# Nanobody recognition of an MmcQ/YjbR family protein

The nanobody covered a surface of strands and loops on a DNA-binding protein of the MmcQ/YjbR family from Actinomycetota. Aromatic and aliphatic side chains shared this surface with several charged residues.

Target sequence: MATGEDLRKLALSLPEASERETWGSATFRVRDKIFVMMSADGTGASVKATKDEQSALIAEDPETFTYPAYVGQHGWIGVDVERIGTDHLRELVTEAWRMTAPKRVVRAFDAE

Starting nanobody: EVQLVESGGGLVQAGGSLRLSCVASGIDIITSELAWYRQPPGNERDWVATIVLTIIKYADSVKGRFTVSRDNAKNTLYLQMNSLEPEDTATYYCWDEDRKIWGQGTLVTVSS

A model of the two together, with the target as the first chain:
Amino acid sequence: MATGEDLRKLALSLPEASERETWGSATFRVRDKIFVMMSADGTGASVKATKDEQSALIAEDPETFTYPAYVGQHGWIGVDVERIGTDHLRELVTEAWRMTAPKRVVRAFDAE
Amino acid sequence: EVQLVESGGGLVQAGGSLRLSCVASGIDIITSELAWYRQPPGNERDWVATIVLTIIKYADSVKGRFTVSRDNAKNTLYLQMNSLEPEDTATYYCWDEDRKIWGQGTLVTVSS
């Protein structure tokens, strides 16, 4: 099981990632673009993904993964942070960052 | 070039409806913190509503009457205004909190 602090540490470990509080929620951004938003109590998150991954995750585990309000049609996925495993959370957050960060930064990260 | 352009203002009878548009250039309307403000004649600019990712917030004076939405294909933010009152008379502005940029505004006049 993961925690909101696990999510924060994972997001901020990625190159050029920063945190900004927005209306009580933590947002994690690279070059001002949000790739993860976490609820104030750290129990939920909205994570950038693809429509294919969104559909697959919700079909496999609808108690952990949901269609988020207002942005689900754009491939974002809702995550119950307290139900997801830490390794799976790391994969999702890293992929969200990869889809958002400049390509040269992603290539440098992937080459490590 | 980063720009916000409002339109859709006009004269409307009390109880009527209008939809305002804010076309964004160089701004990602899903991940940016965008807002509507209004400036009544001779008064300060007042916050109306904010939208960012899964968060939508409204000023108490407009809750239940105004709705914010986005059209990602047109990169446009909307403000649907229903049950308009003379007190809603103002110039309405679109605001990008991340970049600190205002649009030029669109005038709404509500007659009794």

Residues are numbered sequentially along each chain, without an antibody scheme. At the start, the binder's CDR1 loop lay against target Ile34, Val71, His74 and Trp76. CDR2 spread from target Thr22 and Trp23 across Met37 to Tyr70, while CDR3 met target Arg20 and Arg29.

All structures and binding outcomes were computational estimates, and none was measured. Each design was compared with its parent, the best design up to that point.

## T54P and R99N

Combining T54P in CDR2 with R99N in CDR3 gave a design far inferior by the score. Binder Thr54 had only grazed target Met37, Ser46 and the loop from Pro68 to Val71, while binder Arg99 had no consistent partner. The new complex could not be modelled reliably. Proline may have distorted CDR2 by restricting its backbone, but the effects of the two changes could not be separated.

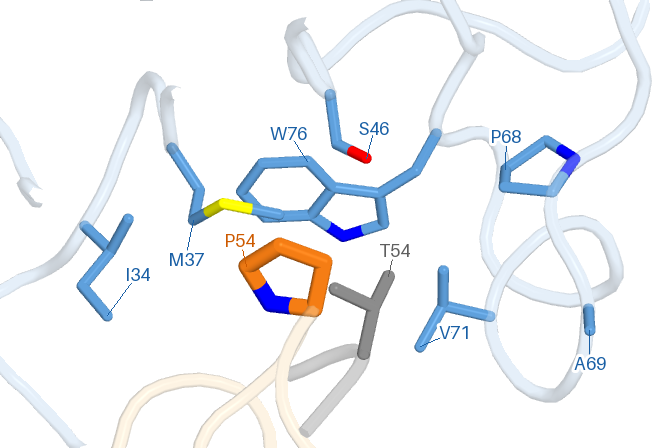
T54P near target Met37, Ser46 and Pro68, with the old side chain gray, the new one orange and target residues blue. Each close-up shows one of several predicted models, with close polar atoms joined by dashes; the text follows the consensus of the predictions, so the two can differ.

## V52I

V52I in CDR2 left the score about level with the parent's. Valine had rested against target Thr22, and the longer isoleucine also reached target Ile34. The added contact brought no evident advantage, and valine stayed.

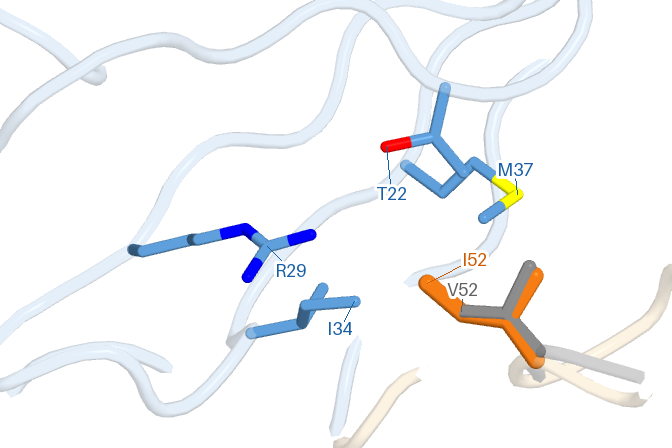
V52I beside target Thr22 and Ile34.

## I30A

The CDR1 change I30A was far inferior by the score. Isoleucine had leaned on target Val71 and His74, whereas alanine made no persistent contact, and neighbouring binder Thr31 lost its packing against target Trp76. The larger hydrophobic side chain probably helped seat this stretch of the loop.

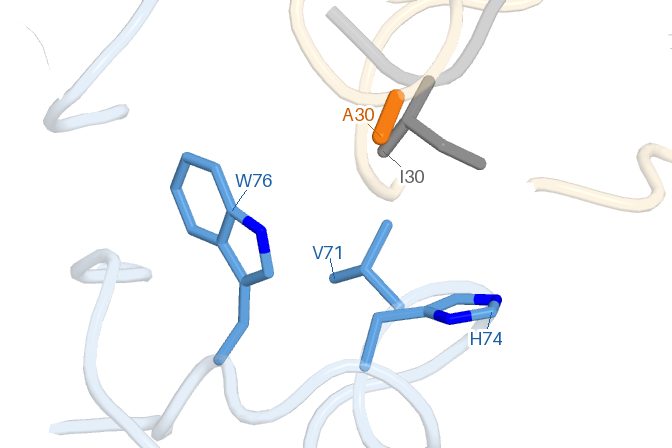
I30A with target Val71, His74 and Trp76.

## I56L

With I56L in CDR2, the design was comparable to the parent by the score. Both isomers lay against target Tyr70, suggesting that the ring accepted either branching pattern. Isoleucine was retained.

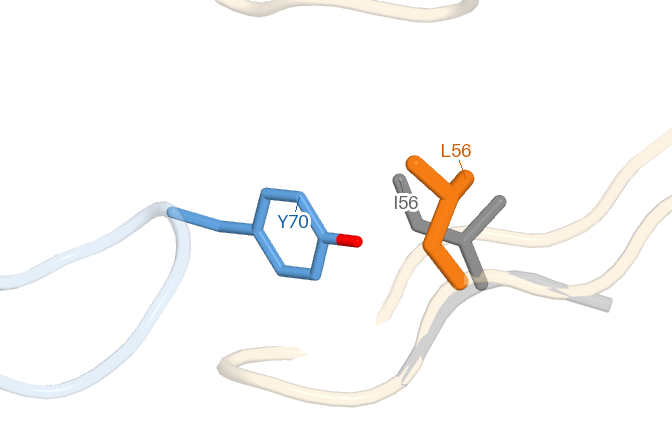
I56L next to target Tyr70.

## L53A

By the score, L53A in CDR2 was inferior. Leucine had spanned target Met37, Val71 and Trp76, but alanine reached only Met37. Elsewhere, binder Glu33 exchanged its hydrogen bond to target Trp23 for a salt bridge with target Arg29, and binder Asp98 came against target Asp32. These contacts apparently did not make up for an underfilled hydrophobic patch.

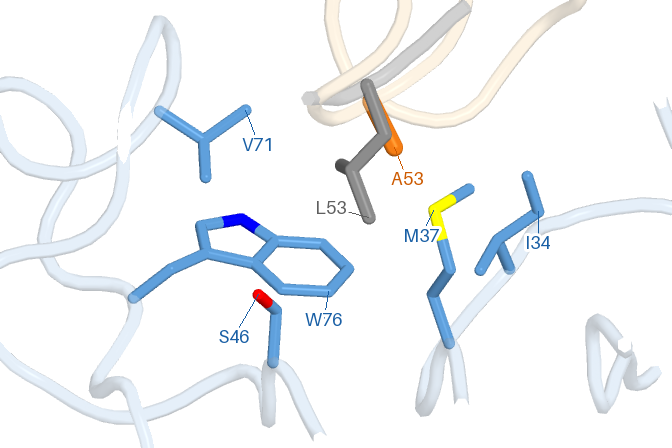
L53A among target Met37, Val71 and Trp76.

## L53Y

L53Y, at the same position, proved far inferior by the score. No dependable binding arrangement emerged, so the new contacts were unknown. A rigid ring bearing a hydroxyl may have been too bulky for the space leucine occupied between target Met37, Val71 and Trp76.

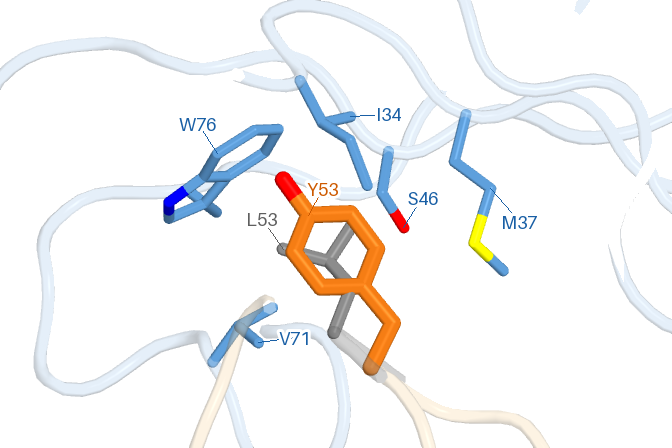
L53Y with target Met37, Ser46, Val71 and Trp76.

## L53Y and I56V

Pairing L53Y with I56V produced a design far inferior to the parent by the score. The binder again could not be placed with confidence, leaving it unclear whether valine kept the contact with target Tyr70. Tyrosine alone had had a similar effect and was the likelier cause.

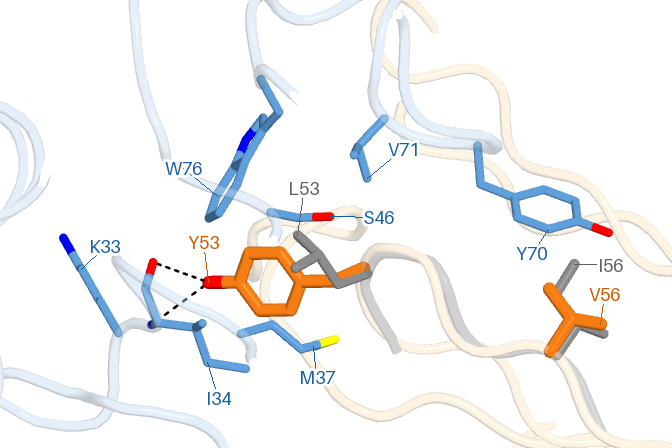
L53Y and I56V with target Met37, Tyr70, Val71 and Trp76.

## T31N

The CDR1 change T31N was superior by the score. Threonine had packed against target Ile34 and Trp76. Asparagine instead lay along target Lys33 and Ile34 and formed a hydrogen bond to the Ile34 backbone. Its amide extends farther than a threonine hydroxyl, which probably let it satisfy an available backbone group on this strand. This design became the parent.

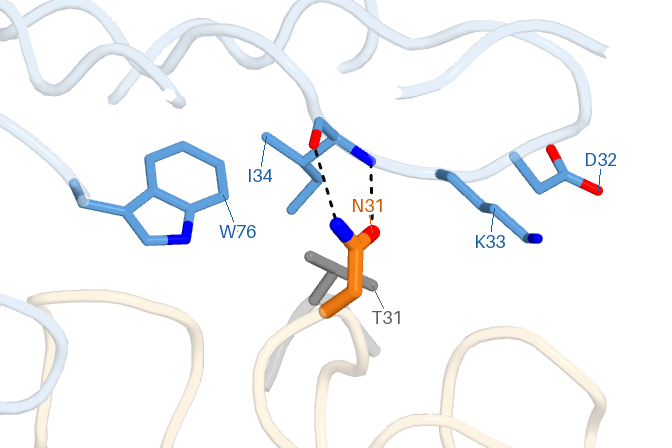
T31N beside target Lys33, Ile34 and Trp76.

## T54I and D98N

Together, T54I in CDR2 and D98N in CDR3 were superior by the score. Where threonine had only skimmed the surface, isoleucine settled against target Met37, a suitably nonpolar partner. Binder residue 98 gave up salt bridges with target Arg20 and Arg29 for hydrogen bonds to the backbone and side chain of target Asp32. An amide can donate such bonds, whereas a charged carboxylate cannot. Either change could have contributed, and both were carried forward with Asn31.

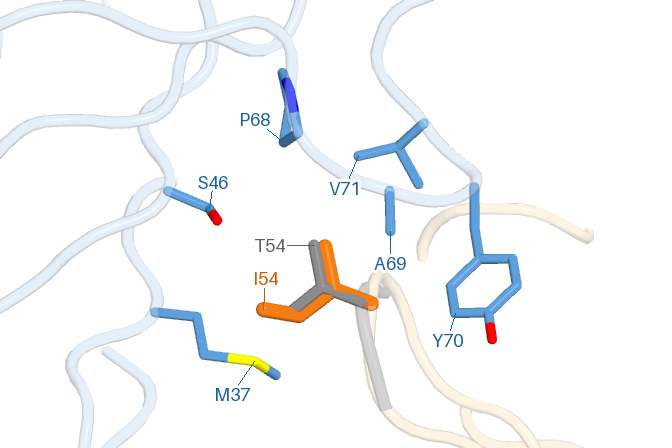
T54I near target Met37, Ser46 and Val71.

## I30V and E97D

A design carrying I30V in CDR1 and E97D in CDR3 was inferior to the new parent by the score. Valine still touched target Val71 and His74, and aspartate formed a salt bridge with target Arg20 where glutamate had lacked a regular partner. These contacts did not explain the decline, although the smaller valine might have packed less snugly.

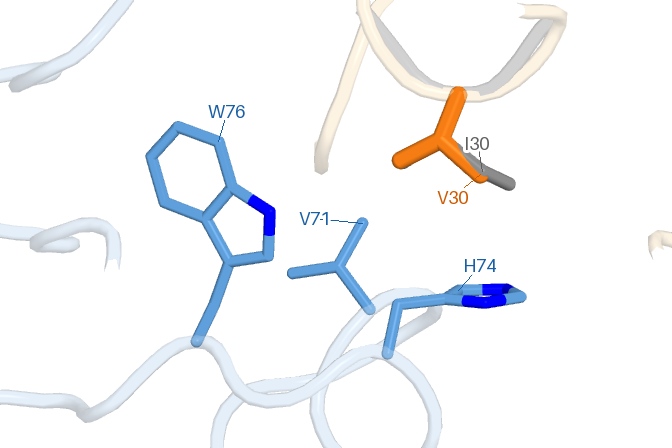
I30V facing target Val71, His74 and Trp76.

## N31Q and K57L

N31Q in CDR1, made with K57L in CDR2, was far inferior by the score. Glutamine preserved the packing against target Lys33 and Ile34 and the backbone hydrogen bond, while leucine, like lysine, met target Trp23. The unchanged partners offered no explanation. Strain from the longer amide side chain and loss of the lysine charge were both possible.

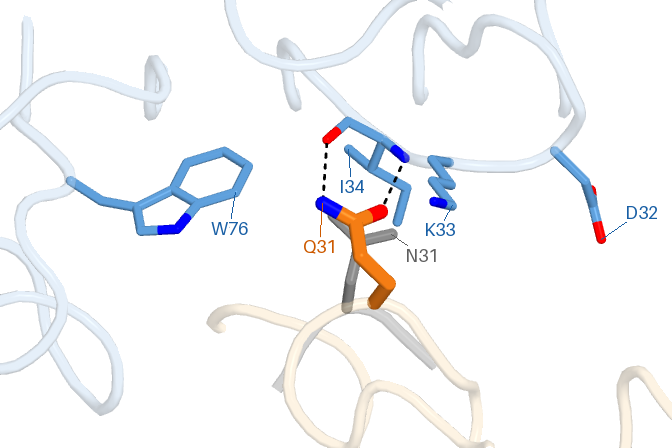
N31Q alongside target Lys33 and Ile34.

## N98D

The reversion N98D was inferior by the score. Aspartate recovered the salt bridges with target Arg20 and Arg29 but lost the hydrogen bonds to target Asp32. Because binder Ile54 remained, this comparison isolated a benefit from Asn98. A neutral donor seemed to suit the neighbourhood of the target's carboxylate better than another negative charge, even with arginines close by.

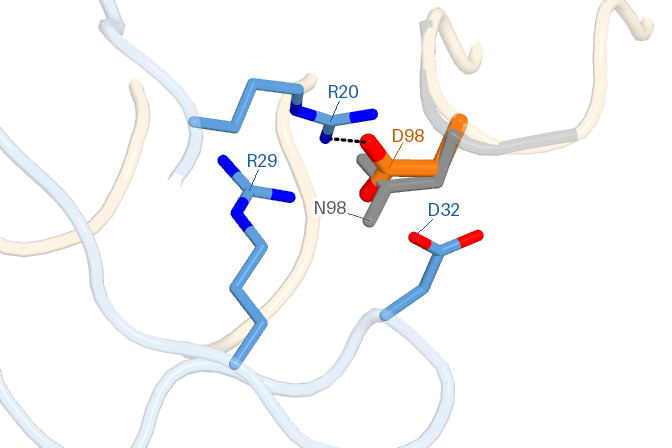
N98D with target Arg20, Arg29 and Asp32.

## L53W

Introducing L53W in CDR2 made the design far inferior by the score. Leucine's fit against target Met37, Val71 and Trp76 gave way to a complex too uncertain to interpret. Taken with alanine and tyrosine, tryptophan suggested a site that needed filling but had little room for an aromatic ring.

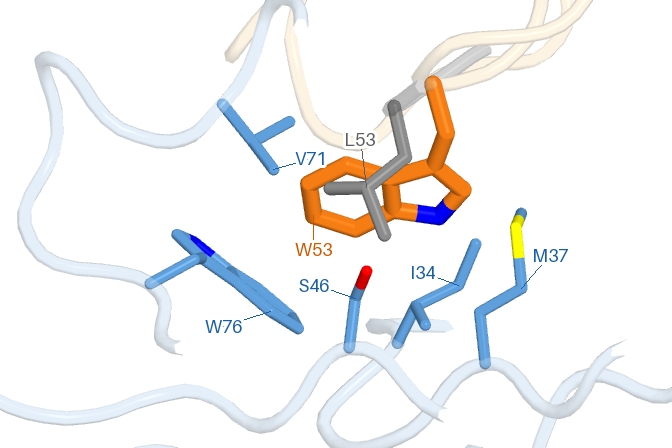
L53W amid target Met37, Val71 and Trp76.

## I56V

On its own, I56V scored about the same as the parent. The shorter valine maintained contact with target Tyr70, so the extra carbon of isoleucine appeared to matter little. The change was not adopted.

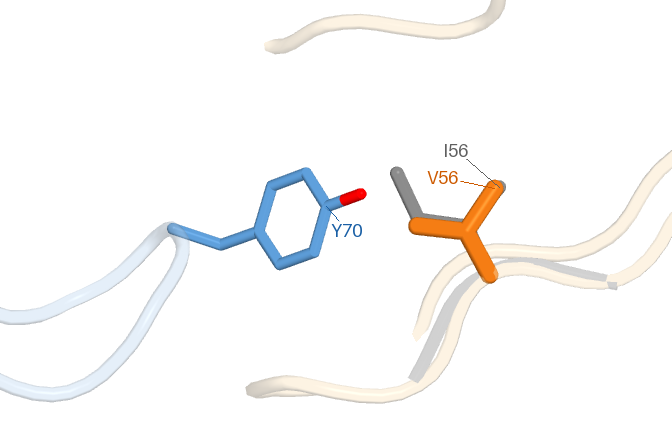
I56V beside target Tyr70.

## I56L with Asn31, Ile54 and Asn98

Repeated in the current parent, I56L was again roughly equivalent by the score. Leucine took over isoleucine's contact with target Tyr70, indicating that this tolerance had survived the changes elsewhere. The parent stayed as it was.

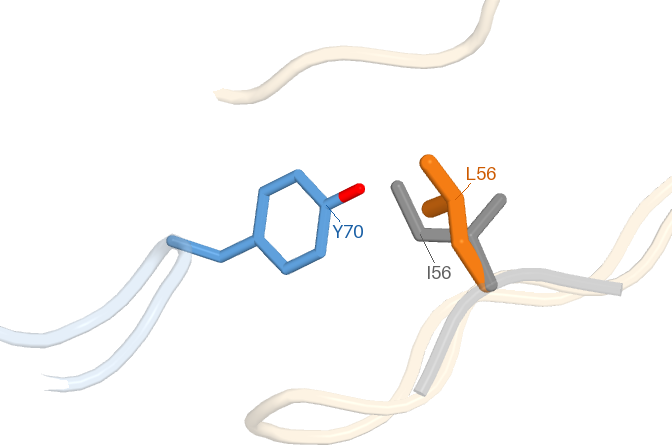
I56L with target Tyr70.

## I30L and K57I

The combination of I30L in CDR1 and K57I in CDR2 was far inferior by the score. Leucine kept the contacts with target Val71 and His74, and isoleucine kept that with target Trp23. Binder Ile54 also reached target Val71, and binder Asn72 gained a hydrogen bond to target His74, so the contacts left the result unexplained. Both designs lacking binder Lys57 fell sharply, but each also carried another change.

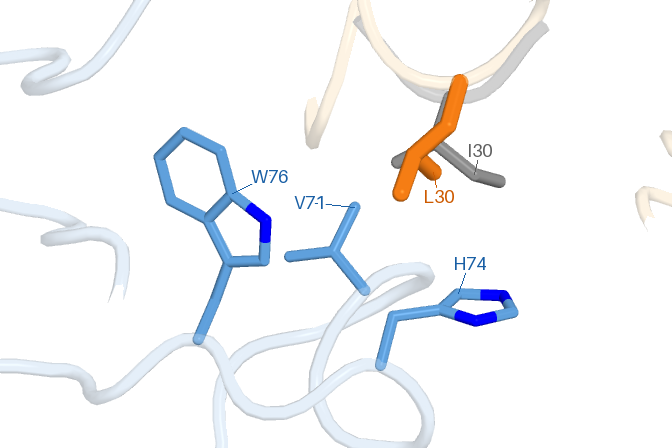
I30L near target Val71, His74 and Trp76.

## The design with T31N, T54I and D98N

The best design overall carried T31N, T54I and D98N. It was far superior to the starting nanobody by the score, and its interface was predicted with moderate confidence.

Final nanobody: EVQLVESGGGLVQAGGSLRLSCVASGIDIINSELAWYRQPPGNERDWVATIVLIIIKYADSVKGRFTVSRDNAKNTLYLQMNSLEPEDTATYYCWDENRKIWGQGTLVTVSS

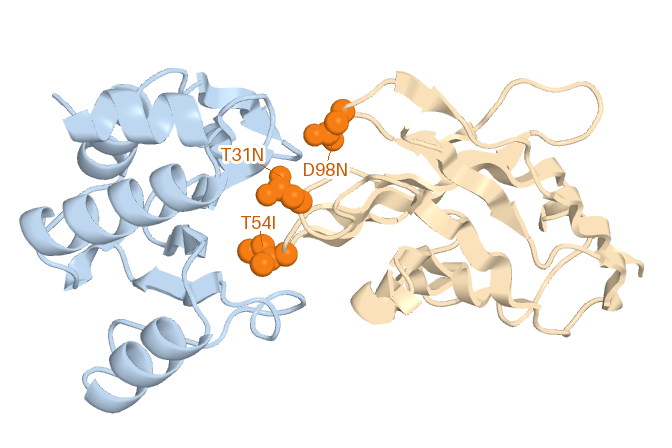
The whole final complex, with the target pale blue, the binder pale orange and the side chains changed by T31N, T54I and D98N as orange spheres.

## What the target favored in a binder

The predictions favored medium-sized aliphatic side chains over the hydrophobic surface: binder Leu53 against target Met37, Val71 and Trp76, and binder Ile30 against target Val71 and His74. Binder Ile54 added packing against target Met37, although its separate benefit was not established. At the polar margin, they favored asparagine at binder positions 31 and 98, hydrogen bonded respectively to the backbone of target Ile34 and to target Asp32.

Binder Glu33, Trp47, Thr50, Ile55 and Lys57 gathered around target Trp23, and keeping the lysine appeared prudent. There was more freedom at binder position 56, where isoleucine, leucine and valine served about equally, and at position 52, which accepted valine or isoleucine.

The predictions disfavored alanine at binder positions 30 and 53, tyrosine or tryptophan at 53, and aspartate at 98. Proline at 54, glutamine at 31 and valine or leucine at 30 were suspect, though seen only alongside other changes. An added contact, even a salt bridge, did not by itself mean stronger predicted binding.